Client: What is the starting design, and how does it sit on the target?

The target is a plant peptidylprolyl isomerase, or part of one: MVLDCDCHNVKALYRRAQVYMEIADLILAELDIKKAIEADPQNREVKLLQKSLKQLQAESNKRDAKFYANMFARVTKDSSVATKVGYFACD

The starting binder is an 89-residue minibinder: SSFSSEELEKLKEKLLEIMAKFLEAEKNGAGPEAYEEIIEEFKEVAEQLGLNPEEKEVLDFVIEKAKEDPKNGIFDLFKFLLRVLKRKQ

Co-folded model of the target and the binder:
């Protein structure tokens, strides 16, 4: 990949990942961080950002697991009432 | 290129069914074959949504994550496809 030798690409990926983290788009942030690590595996700033992302992901995963477990538990318990709240709010 | 409201609701219900299937599989201690089936069902929905090249790259990444760590990666796959579906509305 041509991008492997361009520190401007790593810096751009790093900044875009930061923006994605600020707007809680953690999947896109992770993809940008993966690309940045592939381009410069020794970059300490990217590794620190990856650590921060993993912490945000753990918090998000815990919240999501609780939310969806509760939602599906309510749907199965009360089959006559559909509870649709939340999956559009996961944006 | 455009979806009717009815088509989008059907795809959303399918995503929820697949996610419920995953959660039940987790509860019952399912093995790797059940997780592979879950991932394949999500991929069928992705085909119906018609992903652009940028979305396809993200899908490939999230599928790879789900194969390596199904417990966390399948949530990412579900959330990604819900987001794609929302953009179609």

Consultant: Every structure and binding effect here is computed, not measured. Binder helix 1 lays Leu16, Met19 and Leu23 against target Phe72. Helix 3 rests Val58 on target Leu28 and Phe61 on Glu30, Leu31 and Lys34, while its Glu57 and Lys65 form salt bridges with target Lys35 and Glu30. Helix 4 sets Phe75 and Phe78 against target Tyr68, and its Lys79 and Arg83 pair with target Asp64 and Asp25.

Client: Say round 1 engineers Ala20→Met + Arg83→Asn into the binder. Gain, loss, or no real change?

Consultant: No real change is predicted. Met20 settles against target Phe72, which alanine only grazes, while Asn83 gives up the salt bridge to target Asp25, and the pose shifts. The effects may cancel, or both may be small. The starting design remains the current lead.

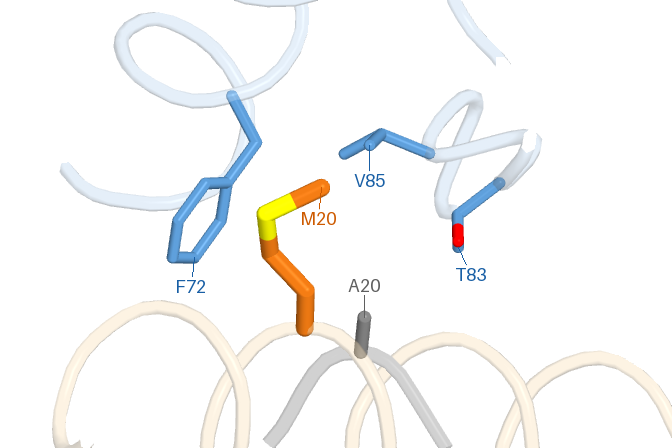
Ala20→Met near target Phe72, Thr83 and Val85, with the old side chain gray, the new one orange and target residues blue. Here and below, any dashes link polar atoms that lie close in one sampled model; the discussion ignores those that don't recur across predictions.

Client: Tell me if Glu17→Met + Arg83→Lys compromises binding.

Consultant: It doesn't; it strengthens predicted binding, and this becomes the current lead. Lys83 keeps the positive charge and the bridge to target Asp25, and neither residue at binder position 17 makes steady contact. The contacts don't explain the gain, so neither mutation can take the credit.

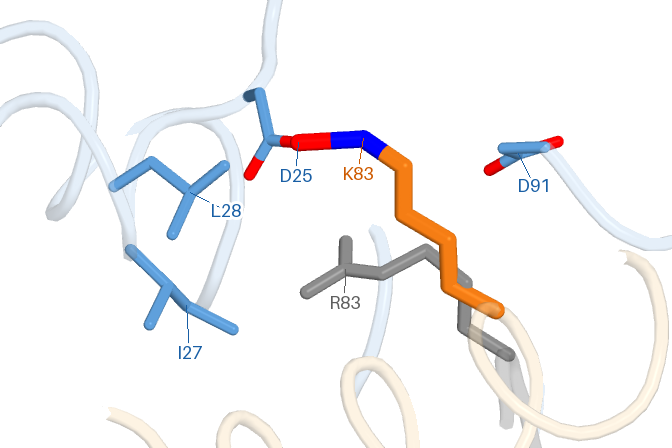
Arg83→Lys with target Asp25, Ile27, Leu28 and Asp91.

Client: Characterise the effect of Glu64→Met + Lys79→Glu.

Consultant: Unfavourable: modelled binding suffers, so both are dropped. Binder Lys79 hydrogen-bonds to target Ser60 and pairs with Asp64. Glu79 reaches target Tyr68 instead, but puts a negative charge beside Asp64. That repulsion plausibly outweighs Met64's closer packing on target Lys34, though the mutations aren't separated.

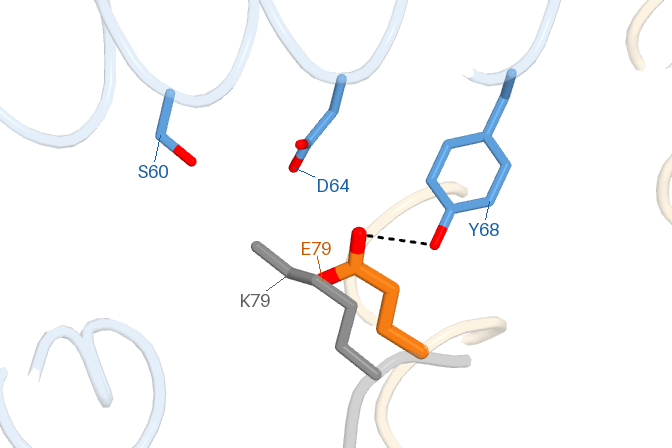
Lys79→Glu with target Ser60, Asp64 and Tyr68.

Client: Does the Phe61→Asn + Asp76→Leu variant enhance binding?

Consultant: No, it sharply reduces predicted binding and is discarded. The binder's Phe61 ring spans target Glu30, Leu31 and Lys34, whereas the small, polar asparagine reaches only Leu31. Leu76 still touches target Ile27 and removes a like charge near Glu30, which looks helpful, so the lost ring is the likelier cause. The pose also shifts, and binder Glu57 leaves Leu31.

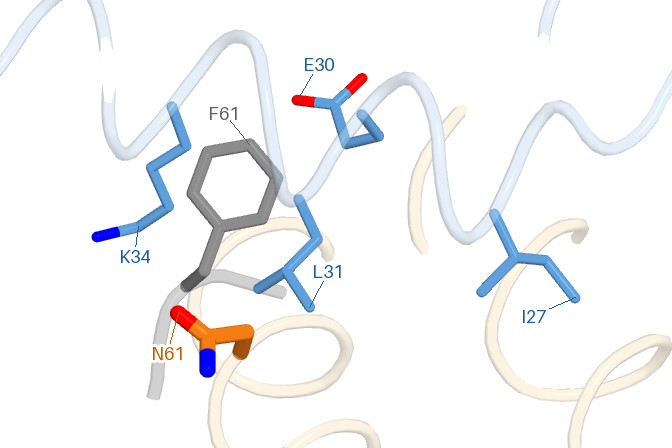
Phe61→Asn with target Ile27, Glu30, Leu31 and Lys34.

Client: What happens when the binder carries Lys12→Phe + Val62→Thr?

Consultant: Predicted binding probably stays level, and the current lead stands. In helix 1, Phe12 exchanges lysine's contact with target Cys90 for Val85 and Phe88. Thr62, like valine, only brushes target Ile27. Binder Ala20 and Leu23 lose packing on target Phe72 and Tyr68, so contact seems to be redistributed more than added.

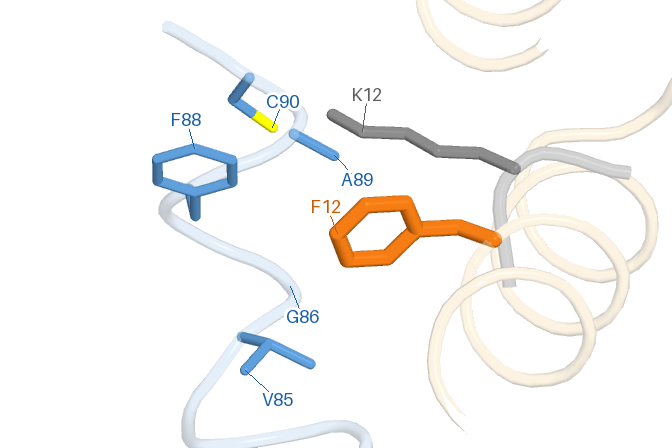
Lys12→Phe with target Val85, Gly86, Phe88, Ala89 and Cys90.

Client: Say round 6 introduces Lys27→Leu + Glu64→Ile. Gain, loss, or no real change?

Consultant: A large predicted loss, so neither is kept. Binder position 27 has no steady contact before or after, and Ile64 loses only glutamate's faint touch on target Lys34. That doesn't explain such a drop. Swapping surface charges for greasy side chains might disturb the binder itself, but that is conjecture.

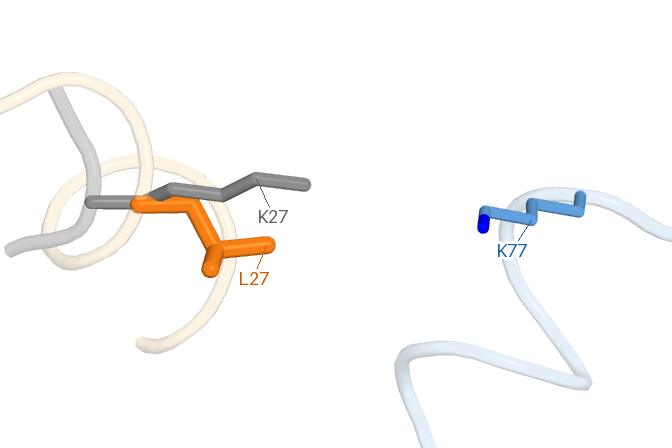
Lys27→Leu with target Lys77.

Client: Tell me if Leu16→Gln + Glu57→Asp compromises binding.

Consultant: Yes, computed binding is compromised, and the pair is set aside. Gln16 still meets target Phe72, but a polar amide is a poorer partner than leucine for an aromatic ring. The shorter Asp57 keeps the bridge to target Lys35 but no longer lies against Leu31. Either could contribute.

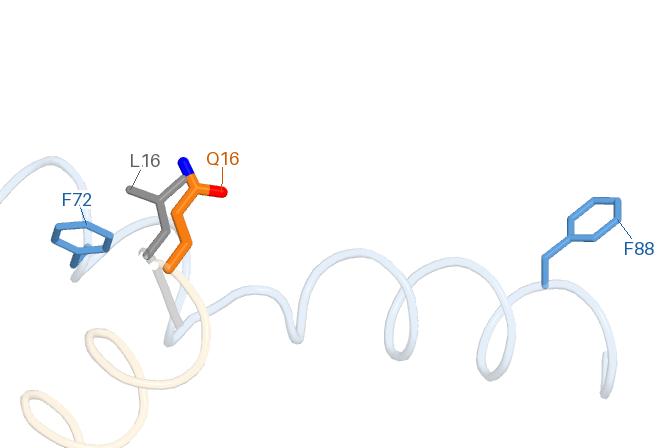
Leu16→Gln with target Phe72 and Phe88.

Client: Characterise the effect of Glu54→Phe + Asn72→Gln.

Consultant: Neutral: predicted binding is essentially unaltered, as is the current lead. Phe54 gains target Leu28, where glutamate has no steady contact. Binder Gln72 keeps asparagine's hydrogen bond to target Asn61 but not its packing. The pose shifts, taking binder Leu23 off target Tyr68 and Phe75 off Ala65, which may offset the new contact.

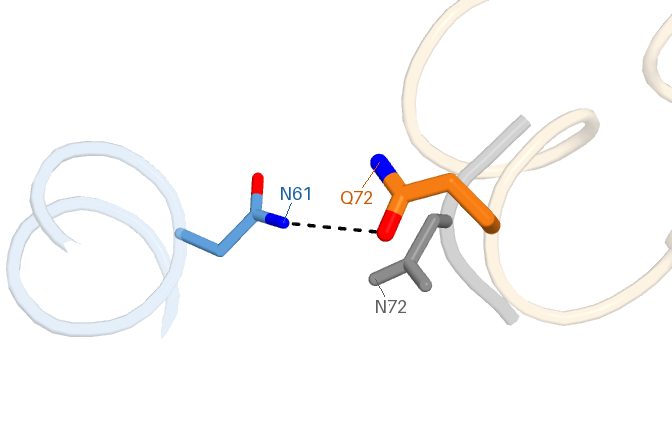
Asn72→Gln with target Asn61.

Client: Does the Lys21→Ala + Phe78→Asn variant enhance binding?

Consultant: Yes, it enhances predicted binding, and both mutations join the current lead. Binder position 21 has no steady contact either way. Where Phe78 packs against target Tyr68, Asn78 hydrogen-bonds to it. The pose shifts, bringing binder Leu16 and Met19 onto Tyr68 and Leu16 onto target Met71. Removing the bulky ring may let helix 1 close in, although Ala21 could also play a part.

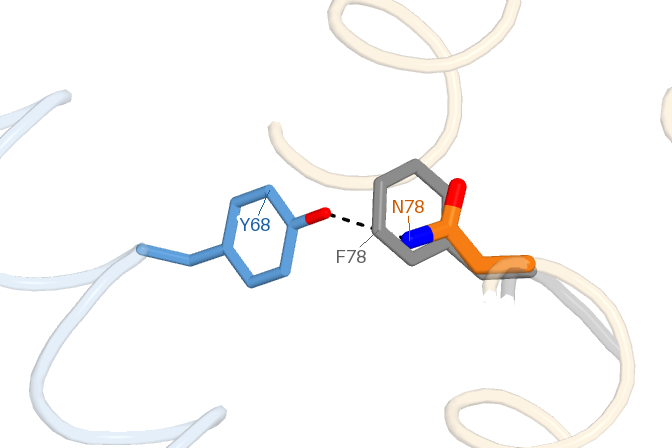
Phe78→Asn with target Tyr68, the old binder laid onto the new pose.

Client: What happens when the binder carries Lys14→Arg + Lys79→Arg?

Consultant: Modelled binding probably stays level, so neither is adopted. Binder position 14 remains out of steady contact. Arg79 preserves the bridge to target Asp64 and adds hydrogen bonds to Asn61 and the Ser60 backbone, but leaves Ile27. Either positive side chain seems to serve.

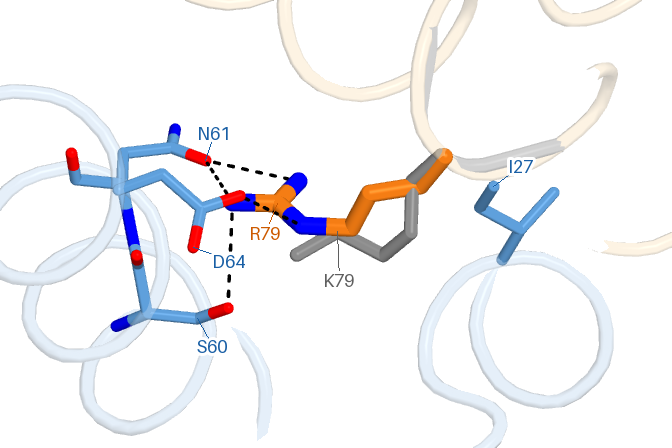
Lys79→Arg with target Ile27, Ser60, Asn61 and Asp64, the old binder laid onto the new pose.

Client: Say we put in Glu41→Asp + Lys65→Gln. Gain, loss, or no real change?

Consultant: A predicted loss, and the current lead stays. Binder position 41, in helix 2, has no steady contact with either acid. Lys65 both lies against target Glu30 and pairs with its charge, while neutral glutamine offers only a hydrogen bond. That downgrade is the likelier cause, though binder Glu57 also slips off target Leu31.

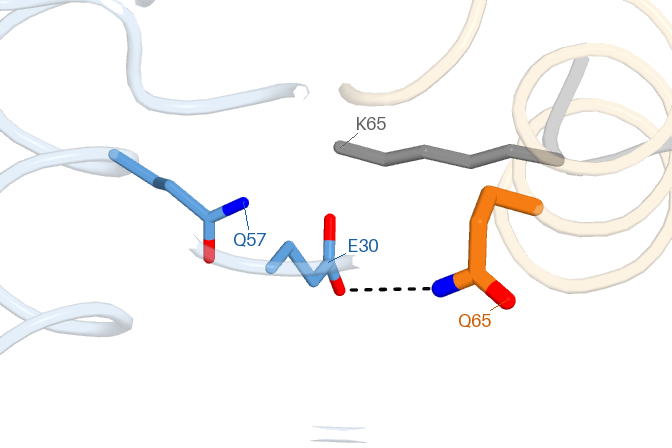
Lys65→Gln with target Glu30 and Gln57.

Client: Tell me if Lys79→Arg + Lys83→Arg compromises binding.

Consultant: No, predicted binding is intact, but no better, so the lysines stay. Arg79 behaves as in round 10, and Arg83 keeps the bridge to target Asp25. Binder Glu57 loses target Leu31 at no evident cost. Lysine and arginine look interchangeable at 83 in this design.

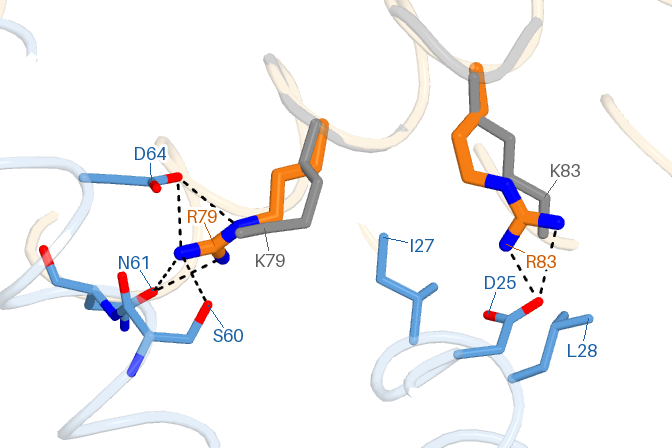
Lys79→Arg + Lys83→Arg with target Asp25, Ile27, Leu28, Ser60, Asn61 and Asp64.

Client: Characterise the effect of Met17→Glu + Leu82→Phe.

Consultant: Neutral: computed binding is about the same, and neither is carried forward. In the current lead, Met17 only skims target Tyr87 and Phe88, and glutamate loses even that. Phe82 gets no better purchase on target Tyr68 than leucine. Both positions seem peripheral, which leaves round 2's gain unexplained.

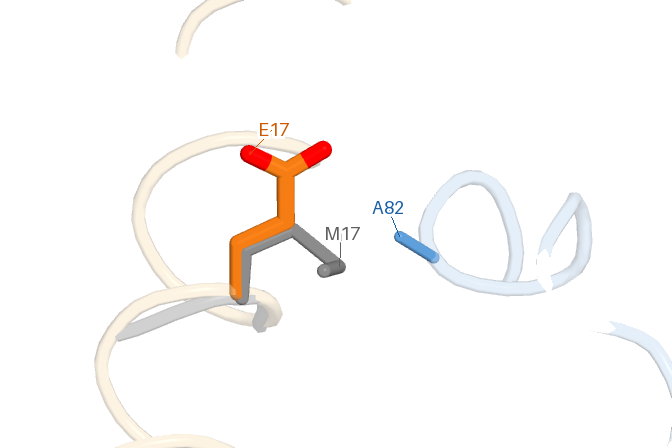
Met17→Glu with target Ala82, the old binder laid onto the new pose.

Client: Does the Ala20→Gly + Phe75→Ser variant enhance binding?

Consultant: No, predicted binding is about level, and the current lead holds. Gly20 nearly loses target Phe72, and Ser75 only grazes target Asn61 and Asp64, where the ring covers both plus Ala65. Binder Lys79 gains a hydrogen bond to Asn61 and packing on Asp64, perhaps compensating. Phe75 appears less essential than its contacts suggest.

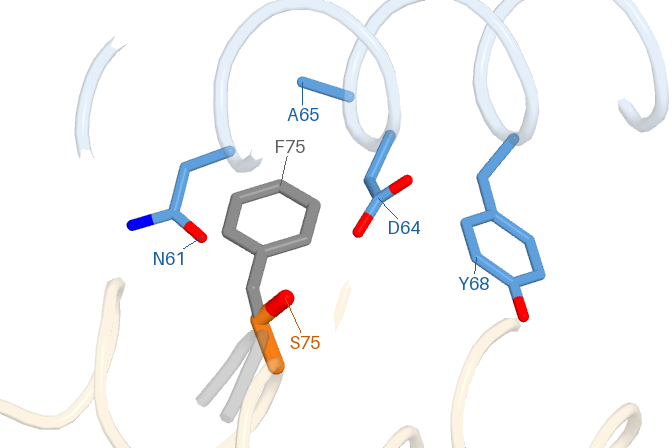
Phe75→Ser with target Asn61, Asp64, Ala65 and Tyr68.

Client: What happens when the binder carries Asp76→Glu + Leu82→Ile?

Consultant: Predicted binding probably stays level, so neither is retained. The longer Glu76 keeps target Ile27 and hydrogen-bonds to Asn61, but remains a negative charge near Glu30. Ile82 trades a faint touch on target Tyr68 for Ala89 and Cys90. Binder Lys79 loses its hydrogen bond to target Ser60, so gains and losses may balance.

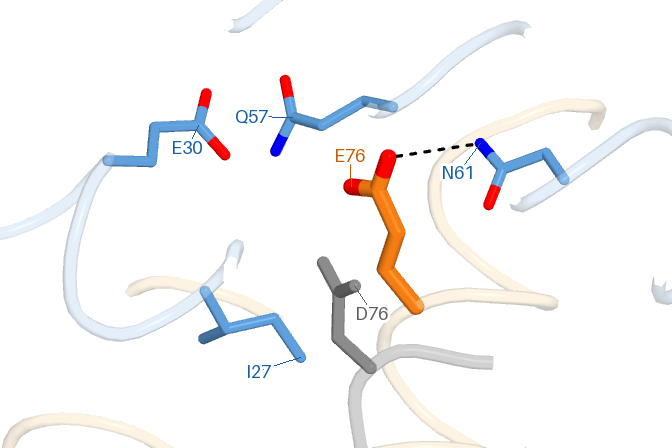
Asp76→Glu with target Ile27, Glu30, Gln57 and Asn61.

Client: Say round 16 brings Phe75→Tyr + Asn78→Gln. Gain, loss, or no real change?

Consultant: No real change in modelled binding, or in the current lead. Tyr75 covers target Asn61, Asp64 and Ala65 just as phenylalanine does. Gln78 keeps the hydrogen bond to target Tyr68 and adds packing, suggesting that either amide suits this spot.

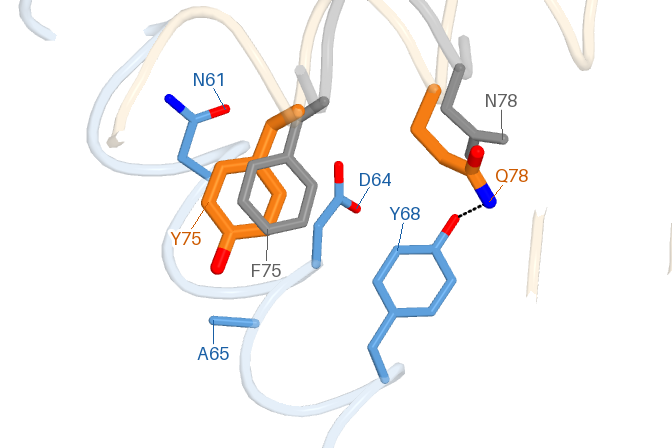
Phe75→Tyr + Asn78→Gln with target Asn61, Asp64, Ala65 and Tyr68.

Client: Tell me if Glu41→Ala + Glu57→Arg compromises binding.

Consultant: No, predicted binding is intact, though not improved, so the pair isn't kept. Arg57 loses both target Leu31 and the bridge to Lys35. However, Ala41 finds target Phe88, binder Val58 takes up Leu31, and Lys79 hydrogen-bonds to target Asn61. Glu57 thus seems replaceable, which tentatively points to Leu16→Gln as the trouble in round 7.

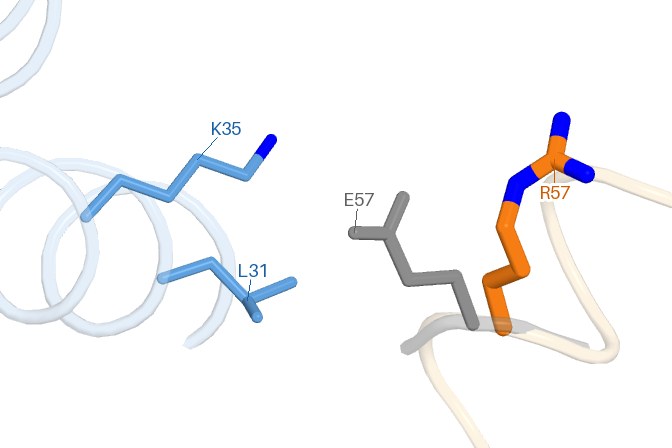
Glu57→Arg with target Leu31 and Lys35.

Client: Which design is best overall?

Consultant: The round 9 design, carrying Glu17→Met + Lys21→Ala + Phe78→Asn + Arg83→Lys. It is predicted to bind far better than the start, with a confidently modelled interface.

Its sequence is: SSFSSEELEKLKEKLLMIMAAFLEAEKNGAGPEAYEEIIEEFKEVAEQLGLNPEEKEVLDFVIEKAKEDPKNGIFDLNKFLLKVLKRKQ

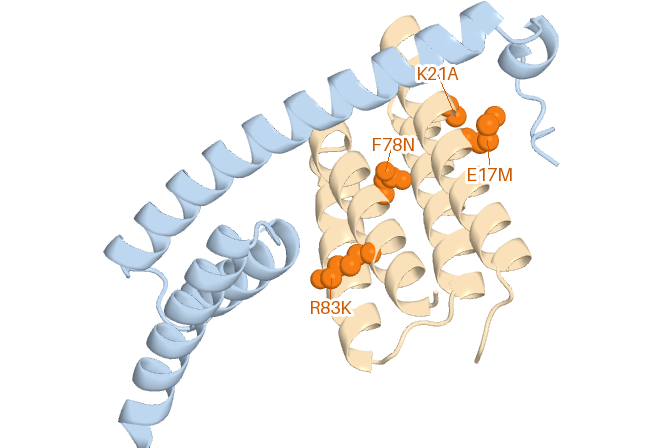
The whole final complex, with the target pale blue, the binder pale orange and side chains that differ from the start as orange spheres.

Client: So what does this target want from a binder?

Consultant: The mutations come in pairs, so each assignment is an inference, but the predictions favour two nonpolar patches supported by charge pairs. Binder Leu16, Met19, Ala20 and Leu23 cover the target's Tyr68, Met71 and Phe72 patch, with an amide at binder position 78 hydrogen-bonding to Tyr68. Binder Val58 and a large ring at 61 cover target Leu28 and Leu31.

They also favour positive side chains at binder positions 65 and 79, facing target Glu30 and Asp64, with lysine or arginine serving at 79. The salt bridges from binder positions 57 and 83, and the ring at 75, look more negotiable.

They disfavour a small polar residue at binder position 61, a polar one at 16, an acid at 79 and a neutral amide at 65. Both variants replacing binder Glu64 with a hydrophobic residue also fare worse, though the cause is unclear. Extra nonpolar contacts at the rim bring no clear predicted gain.